Editing a nanobody against a Halapricum acetyltransferase

A tyrosine stands on a beta strand of this target, a GNAT-family acetyltransferase from Halapricum, with arginines nearby and aspartate-bearing loops around it. This is the site for a 113-residue nanobody. All structures and outcomes here are computed, so better or worse describes a predicted interface that no experiment has tested.

Target sequence: MTVREIRADDRDRLREIQQAVLSDPSPSVLAAALDGPLFGLVAEDSGAVVGYLLAVIGETRTYVPELAVAADTQRRGHGSALLAAAIDRLCERSVRTVRLTTRADDPAARAFYEQQGFESVERIPDHYDDADGVVYERRIDG

Starting nanobody: DVQLVESGGGLVQPGGSLRLSCAASESLFSGLQSAWYRQGPGEQRELVAVIRFDGSIKYADSVKGRFTISRDNAKNMVYLLMSNLRPEDTAVYYCNRYGIAPWGQGTQVTVSS

Predicted starting complex, target first:
Amino acid sequence: MTVREIRADDRDRLREIQQAVLSDPSPSVLAAALDGPLFGLVAEDSGAVVGYLLAVIGETRTYVPELAVAADTQRRGHGSALLAAAIDRLCERSVRTVRLTTRADDPAARAFYEQQGFESVERIPDHYDDADGVVYERRIDG
Amino acid sequence: DVQLVESGGGLVQPGGSLRLSCAASESLFSGLQSAWYRQGPGEQRELVAVIRFDGSIKYADSVKGRFTISRDNAKNMVYLLMSNLRPEDTAVYYCNRYGIAPWGQGTQVTVSS
């Protein structure tokens, strides 16, 4: 299993994963990572792209708008590997916190982020069309 | 730190107009989903308008046809143009940039006869 930076030729595969896996996909955000302004990582397993993470990197805070892993490869630690690689890269940039938002009514996603050291810090009413968002934050230990 | 700063509120007569602005203390991704919320005294924050990552827009029923959300990607600004204001629009208005930053202090809009 390898984690690397996103490349333009990942486009079709990443769109396939996004549409298959995310309840609230954002094609314009993925396009921004493929075309250059956003930071993105992909996970490869046995030569196949199996997941990705996108990030908006600020001076001291980073936001992760999408993290997705292909359904047939879930529970193999690819999501954890993508997060760990992102955090390693962010430590090099003096970033102190990472934030993300997930659906309040998705206990599996919430449990996953809590297991990765994130804590819920805010609730955003009607962040999604049919649900509140819960904002999770993790501090980056030096 | 990213800070959100709302401005443009004030006291206005019924039927009046205001334009609210949302600035960020540092550059943000220009396609970021952005929204306006409002909170009256003793109430919870409620969604007023959202412009999504793909540019699609949704309004609360109570403001449809009167309010317009927009963004200026070059300036990294989000706006709310409020027209035909009513006393029930009185609230503190907050912007949200997809949860990137904590809520700001907001900007007070007061509509009084």

Numbering is sequential along each chain and follows no antibody scheme. At the start, the nanobody's CDR3 lies against that tyrosine, Tyr63, while its framework covers target Ile124, Pro125 and Asp126. Each design is made from the current lead, initially this starting sequence, and compared with it.

The first edit is A101K, at a CDR3 alanine that only grazes target Arg61, Arg99 and Glu122. The design scores below the lead and has no reliable pose, so its new contacts are unknown. A long, positive lysine may sit badly beside the arginines.

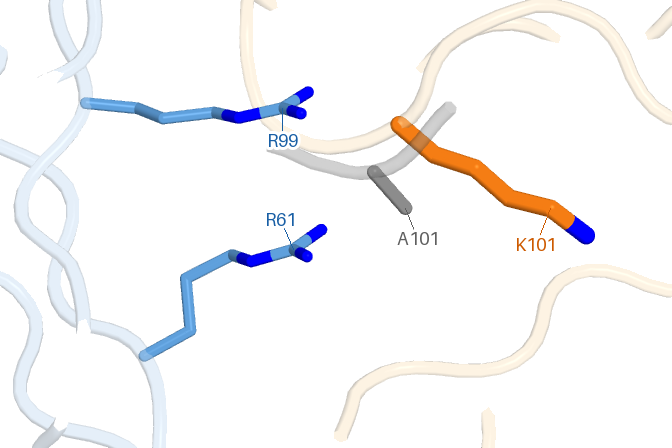
A101K near target Arg61 and Arg99, with the old side chain gray, the new one orange and target residues blue. Dashes in these pictures mark polar contacts in a single prediction; some don't hold up in repeat predictions, and the text doesn't count them.

R52M replaces the CDR2 arginine that forms a salt bridge with target Asp129. The edit is predicted to weaken binding, and the nanobody's placement becomes uncertain. Methionine is long but uncharged, so the lost charge pairing is a likely cause.

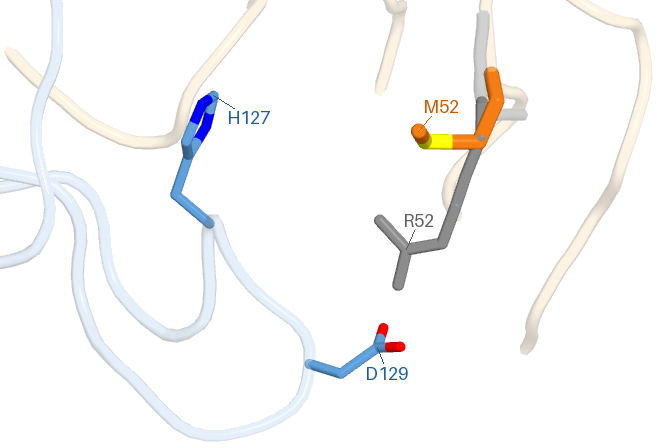
R52M laid onto the lead's pose, with target His127 and Asp129.

The next design combines E26D, R52F and I100R. Nanobody Glu26 lies against the like-charged target Glu59, and Arg52 pairs with Asp129. Ile100 packs on target Tyr63 and hydrogen bonds through its backbone to Arg61. The modelled interaction gets weaker, with no dependable pose. Phenylalanine cannot form the salt bridge, but any of the edits could contribute.

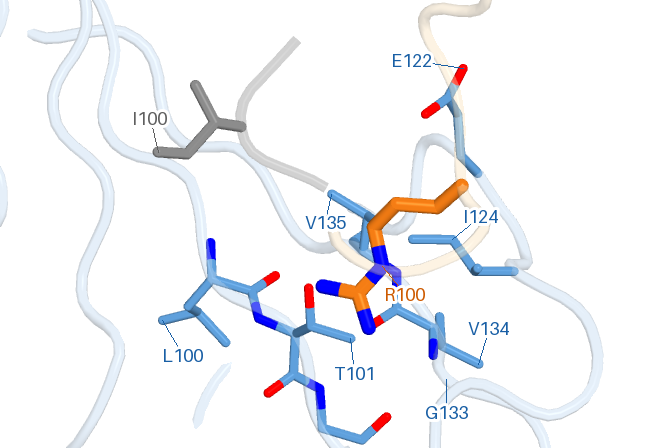
I100R laid onto the lead's pose, with target residues including Thr101, Glu122, Ile124 and Val135.

R52F now comes with G99V and I100K. Besides changing the partners of Asp129 and Tyr63, this replaces a CDR3 glycine that brushes target Tyr63, Arg99, Ile124 and Val135. The result scores below the lead, and its position is unresolved. Beyond the missing salt bridge, valine may crowd the loop and lysine may be repelled by the target's arginines.

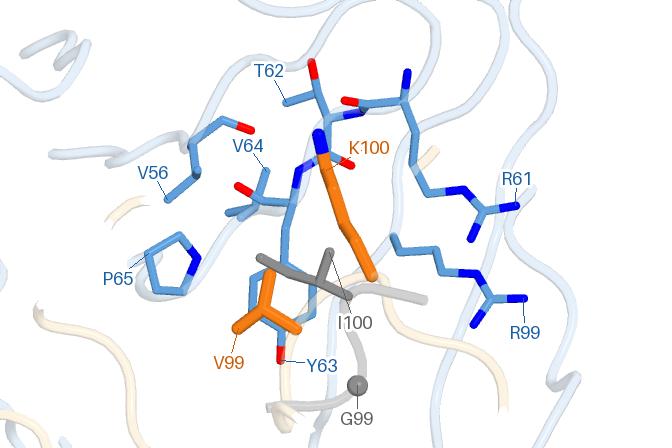
I100K and G99V laid onto the lead's pose, with target Arg61, Tyr63, Pro65 and Arg99.

F29G removes a CDR1 ring that rests on target Ala32, Leu38 and Val56. Predicted binding weakens, and no trustworthy pose emerges. Glycine leaves nothing to cover this hydrophobic patch and may also loosen the loop.

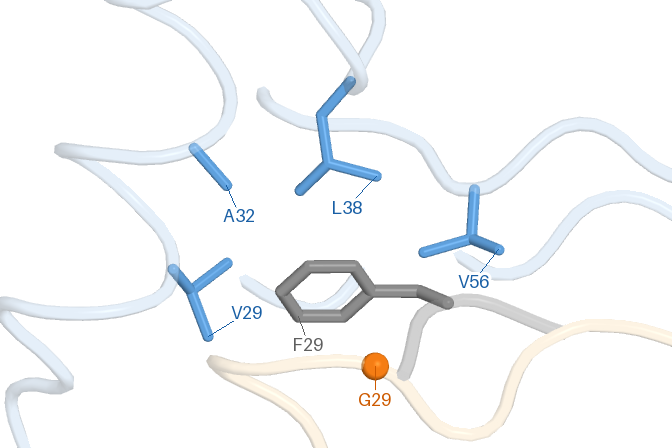
F29G laid onto the lead's pose, with target Val29, Ala32, Leu38 and Val56.

Y98F takes the hydroxyl off a CDR3 tyrosine that packs against target Tyr63, Pro65 and His127 and makes a backbone hydrogen bond to Tyr63. This design scores below the lead and cannot be placed with confidence. The contacts do not explain why, since phenylalanine keeps both ring and backbone.

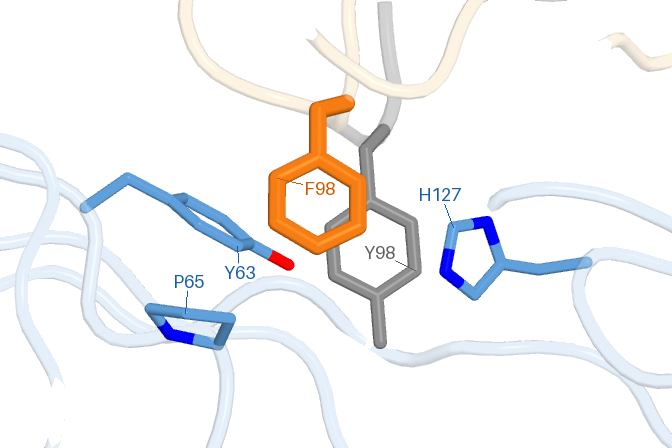
Y98F with target Tyr63, Pro65 and His127.

K58L, Y98F and A101K are then applied together. Nanobody Lys58 skims target Asp129, Tyr98 lies on Tyr63, and Ala101 sits near the arginines. The modelled interaction is weaker and the pose unreliable. Y98F and A101K each scored below the lead alone, so this says little about K58L.

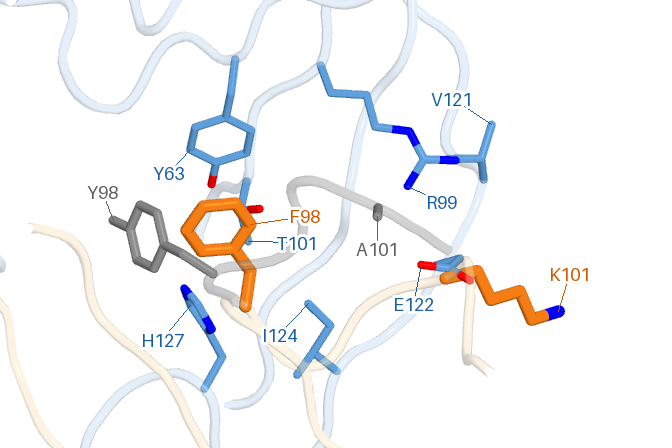
Y98F and A101K laid onto the lead's pose, with target Tyr63, Arg99, Glu122 and His127.

Another design carries Q33N, F53S and A101D. Gln33 in CDR1 lightly touches target His127, and Ala101 has only glancing contacts. Phe53 in CDR2 packs on target Ser26 and Val29, with a backbone hydrogen bond to Ser28. The combination is predicted to weaken binding and gives no settled pose. With three loops changed at once, no single edit can be blamed.

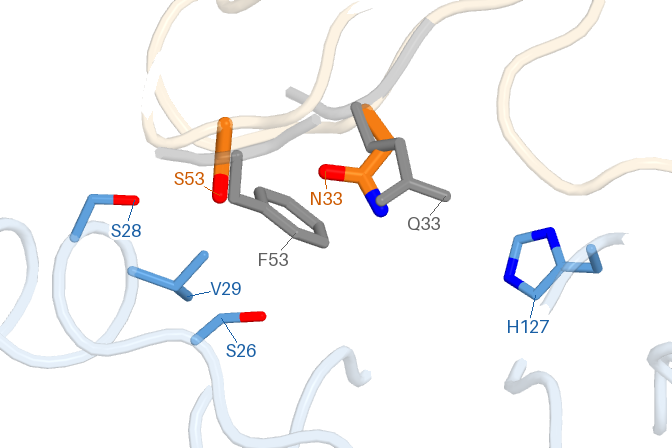
F53S and Q33N laid onto the lead's pose, with target Ser26, Ser28, Val29 and His127.

F29W, R52N and F53V alter the nanobody's contacts with the Leu38 patch, Asp129 and Val29, respectively. The design scores below the lead, again without a credible placement. Asparagine lacks the charge and reach of arginine, and tryptophan may be too bulky, though neither effect is isolated.

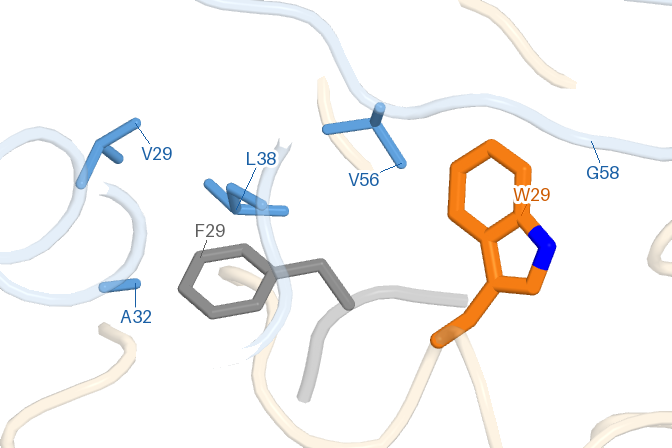
F29W with target Val29, Ala32, Leu38 and Val56.

R52S, D54I and N96S change the Asp129 partner, a CDR2 aspartate that grazes target Ser28, and a CDR3 asparagine packed on target Ile124. The modelled interaction weakens and the pose is in doubt. Loss of the salt bridge is a plausible cause, shared by every design that replaces Arg52.

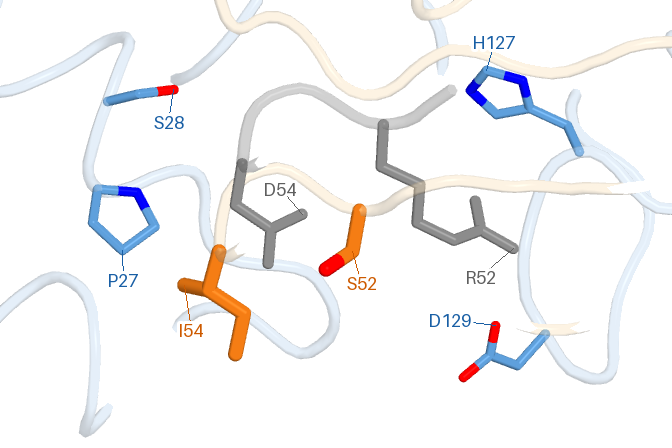
D54I and R52S with target Pro27, Ser28, His127 and Asp129.

F53S is next made alone, removing the ring that lies on target Ser26 and Val29. This design scores far above the starting sequence and becomes the current lead. The pose shifts, and Ser53 hydrogen bonds to target Asp24 through both side chain and backbone while packing on Asp24 and Ser26. Nanobody Asp1 gains hydrogen bonds to the backbone of target Glu59 and Thr60, while Ile100 loses its bond to Arg61.

A small polar residue probably lets CDR2 settle against the Asp24 loop. The earlier design containing F53S therefore seems to have suffered from Q33N, A101D or the combination. A favorable edit can be hidden by its companions.

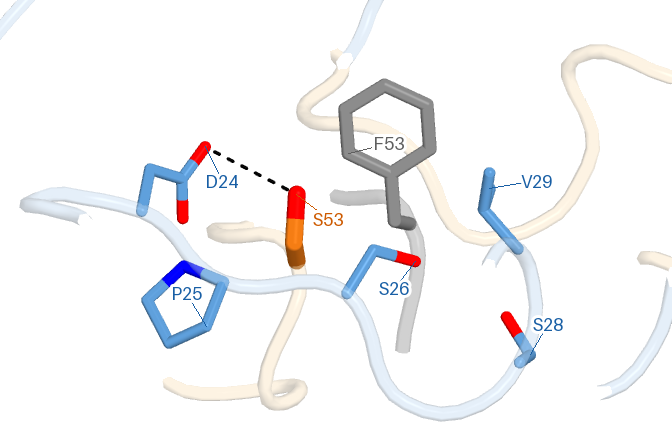
F53S with target Asp24, Pro25, Ser26, Ser28 and Val29.

On this lead come D54T, Y98S and I100D. In the shifted pose, nanobody Asp54 barely reaches target Asp24 and Pro25. Tyr98 packs on target Tyr63 and His127 with a backbone hydrogen bond to Thr101, and Ile100 rests on Tyr63. The edits are predicted to strengthen binding, and all three pass into the current lead.

Thr54 packs on Asp24 and Pro25. Ser98 makes backbone hydrogen bonds to both Tyr63 and Thr101, and it and Asp100 keep the packing on Tyr63. Ser53 trades its earlier Asp24 contacts for a hydrogen bond to that residue's backbone. Threonine may help by removing a negative charge beside Asp24, and serine by letting CDR3 approach more closely, but the credit belongs to the set.

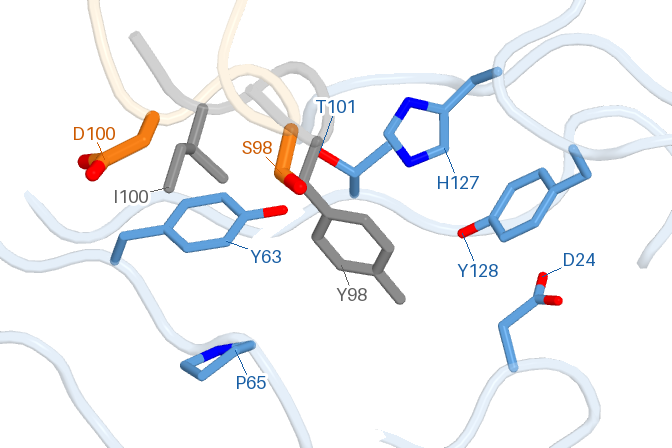
Y98S and I100D with target Tyr63, Pro65, Thr101 and His127.

L28I alters a CDR1 leucine with no steady target contact. The design scores about level with the lead, which is kept. Ile28 just brushes target Val56 and Ser53 gains packing on Ser26, while Asp1 loses its salt bridge with Arg61 and its packing on Glu59, and Thr54 slips off Asp24. Such a peripheral, conservative swap probably has little to offer.

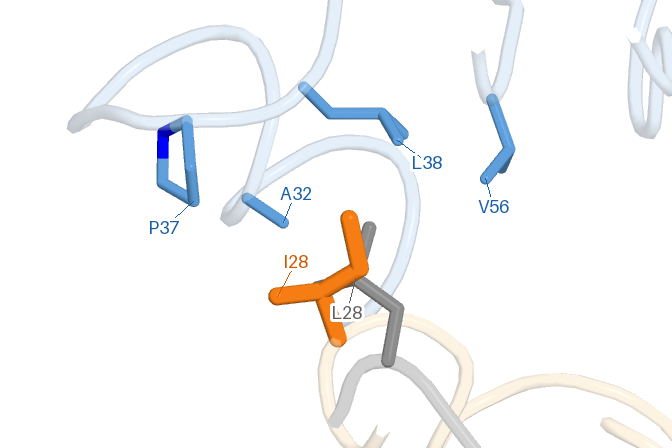
L28I with target Ala32, Pro37, Leu38 and Val56.

S53N changes the serine that hydrogen bonds to the backbone of target Asp24. Predicted binding is essentially unchanged, so serine stays. Asn53 keeps that bond and packs on Ser26, though the salt bridge from Asp1 to Arg61 disappears. Either small polar residue appears able to do this job.

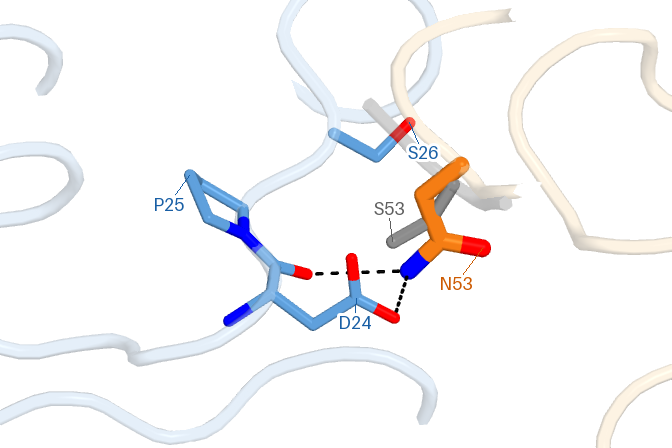
S53N with target Asp24, Pro25 and Ser26.

S53F puts the original ring in place of that same hydrogen-bonding serine. The modelled interaction gets weaker, and the edit is dropped. Phe53 packs on target Asp24, His127 and Tyr128 but makes no hydrogen bond. Nanobody Gln33 gains packing on His127, while Asp1 loses contacts with Glu59 and Arg61, and Leu32 leaves Pro65. The ring's packing apparently cannot repay the lost bond and the disturbance elsewhere.

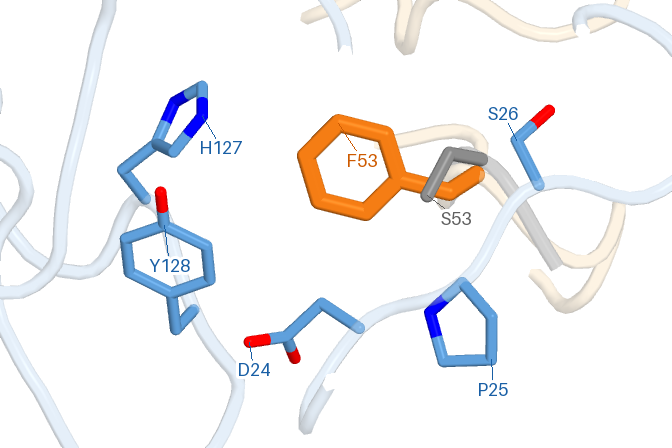
S53F with target Asp24, Ser26, His127 and Tyr128.

S30Q lengthens a CDR1 serine that barely meets target Ser28. It scores much the same as the lead and is not adopted. Gln30 finds no steady partner, which probably explains the indifference. Nanobody Phe29 gains packing on target Ala32, while Leu32 and Thr54 lose theirs on Pro65 and Asp24.

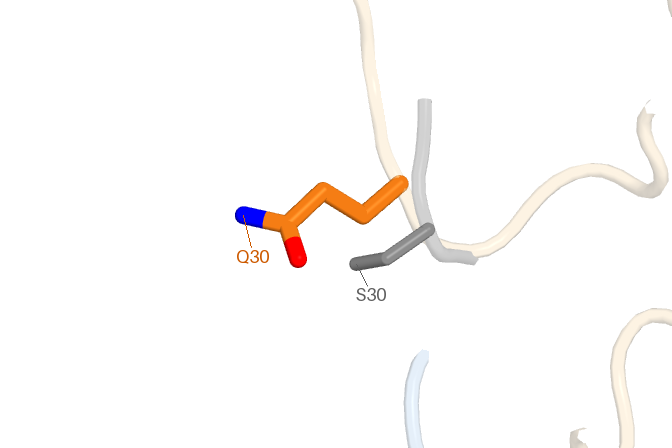
S30Q, with no target residue close enough to be drawn.

The best design overall carries F53S, D54T, Y98S and I100D. It scores far above the start and has a confidently predicted interface.

Final nanobody: DVQLVESGGGLVQPGGSLRLSCAASESLFSGLQSAWYRQGPGEQRELVAVIRSTGSIKYADSVKGRFTISRDNAKNMVYLLMSNLRPEDTAVYYCNRSGDAPWGQGTQVTVSS

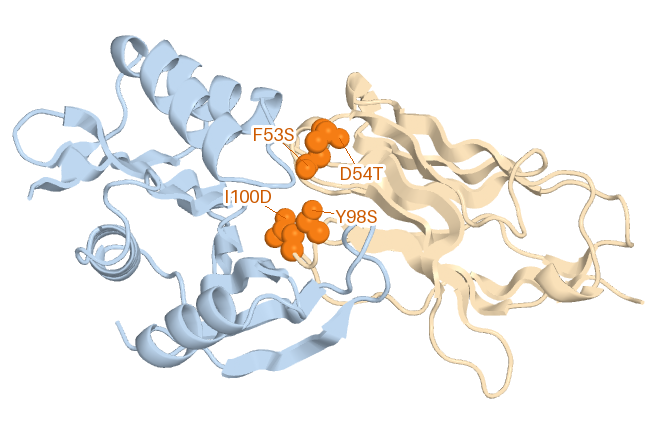
The final complex, with the target pale blue, the nanobody pale orange and the changed side chains as orange spheres.

For this target, the predictions favor a small polar residue, serine or asparagine, at nanobody position 53, bonding to the Asp24 loop. They favor keeping Arg52, which pairs with target Asp129 and hydrogen bonds to the backbone of Asp126 and His127. Thr54 against Asp24 and Pro25, with Ser98 and Asp100 on Tyr63, is favored as a group.

Unedited framework residues complete the modelled interface. Asp1 engages target Glu59, Thr60 and Arg61, while the large side chains of Tyr37, Leu47 and Trp103 cover the stretch from Glu122 to Asp126. In CDR1, Gly31, Leu32 and Gln33 meet target Ser26, Pro65 and His127, whereas the edits at positions 28 and 30 make little difference.

The predictions argue against phenylalanine at nanobody position 53. Judged in the starting design only, they also disfavor an uncharged residue at 52, glycine at 29, phenylalanine at 98 and lysine at 101.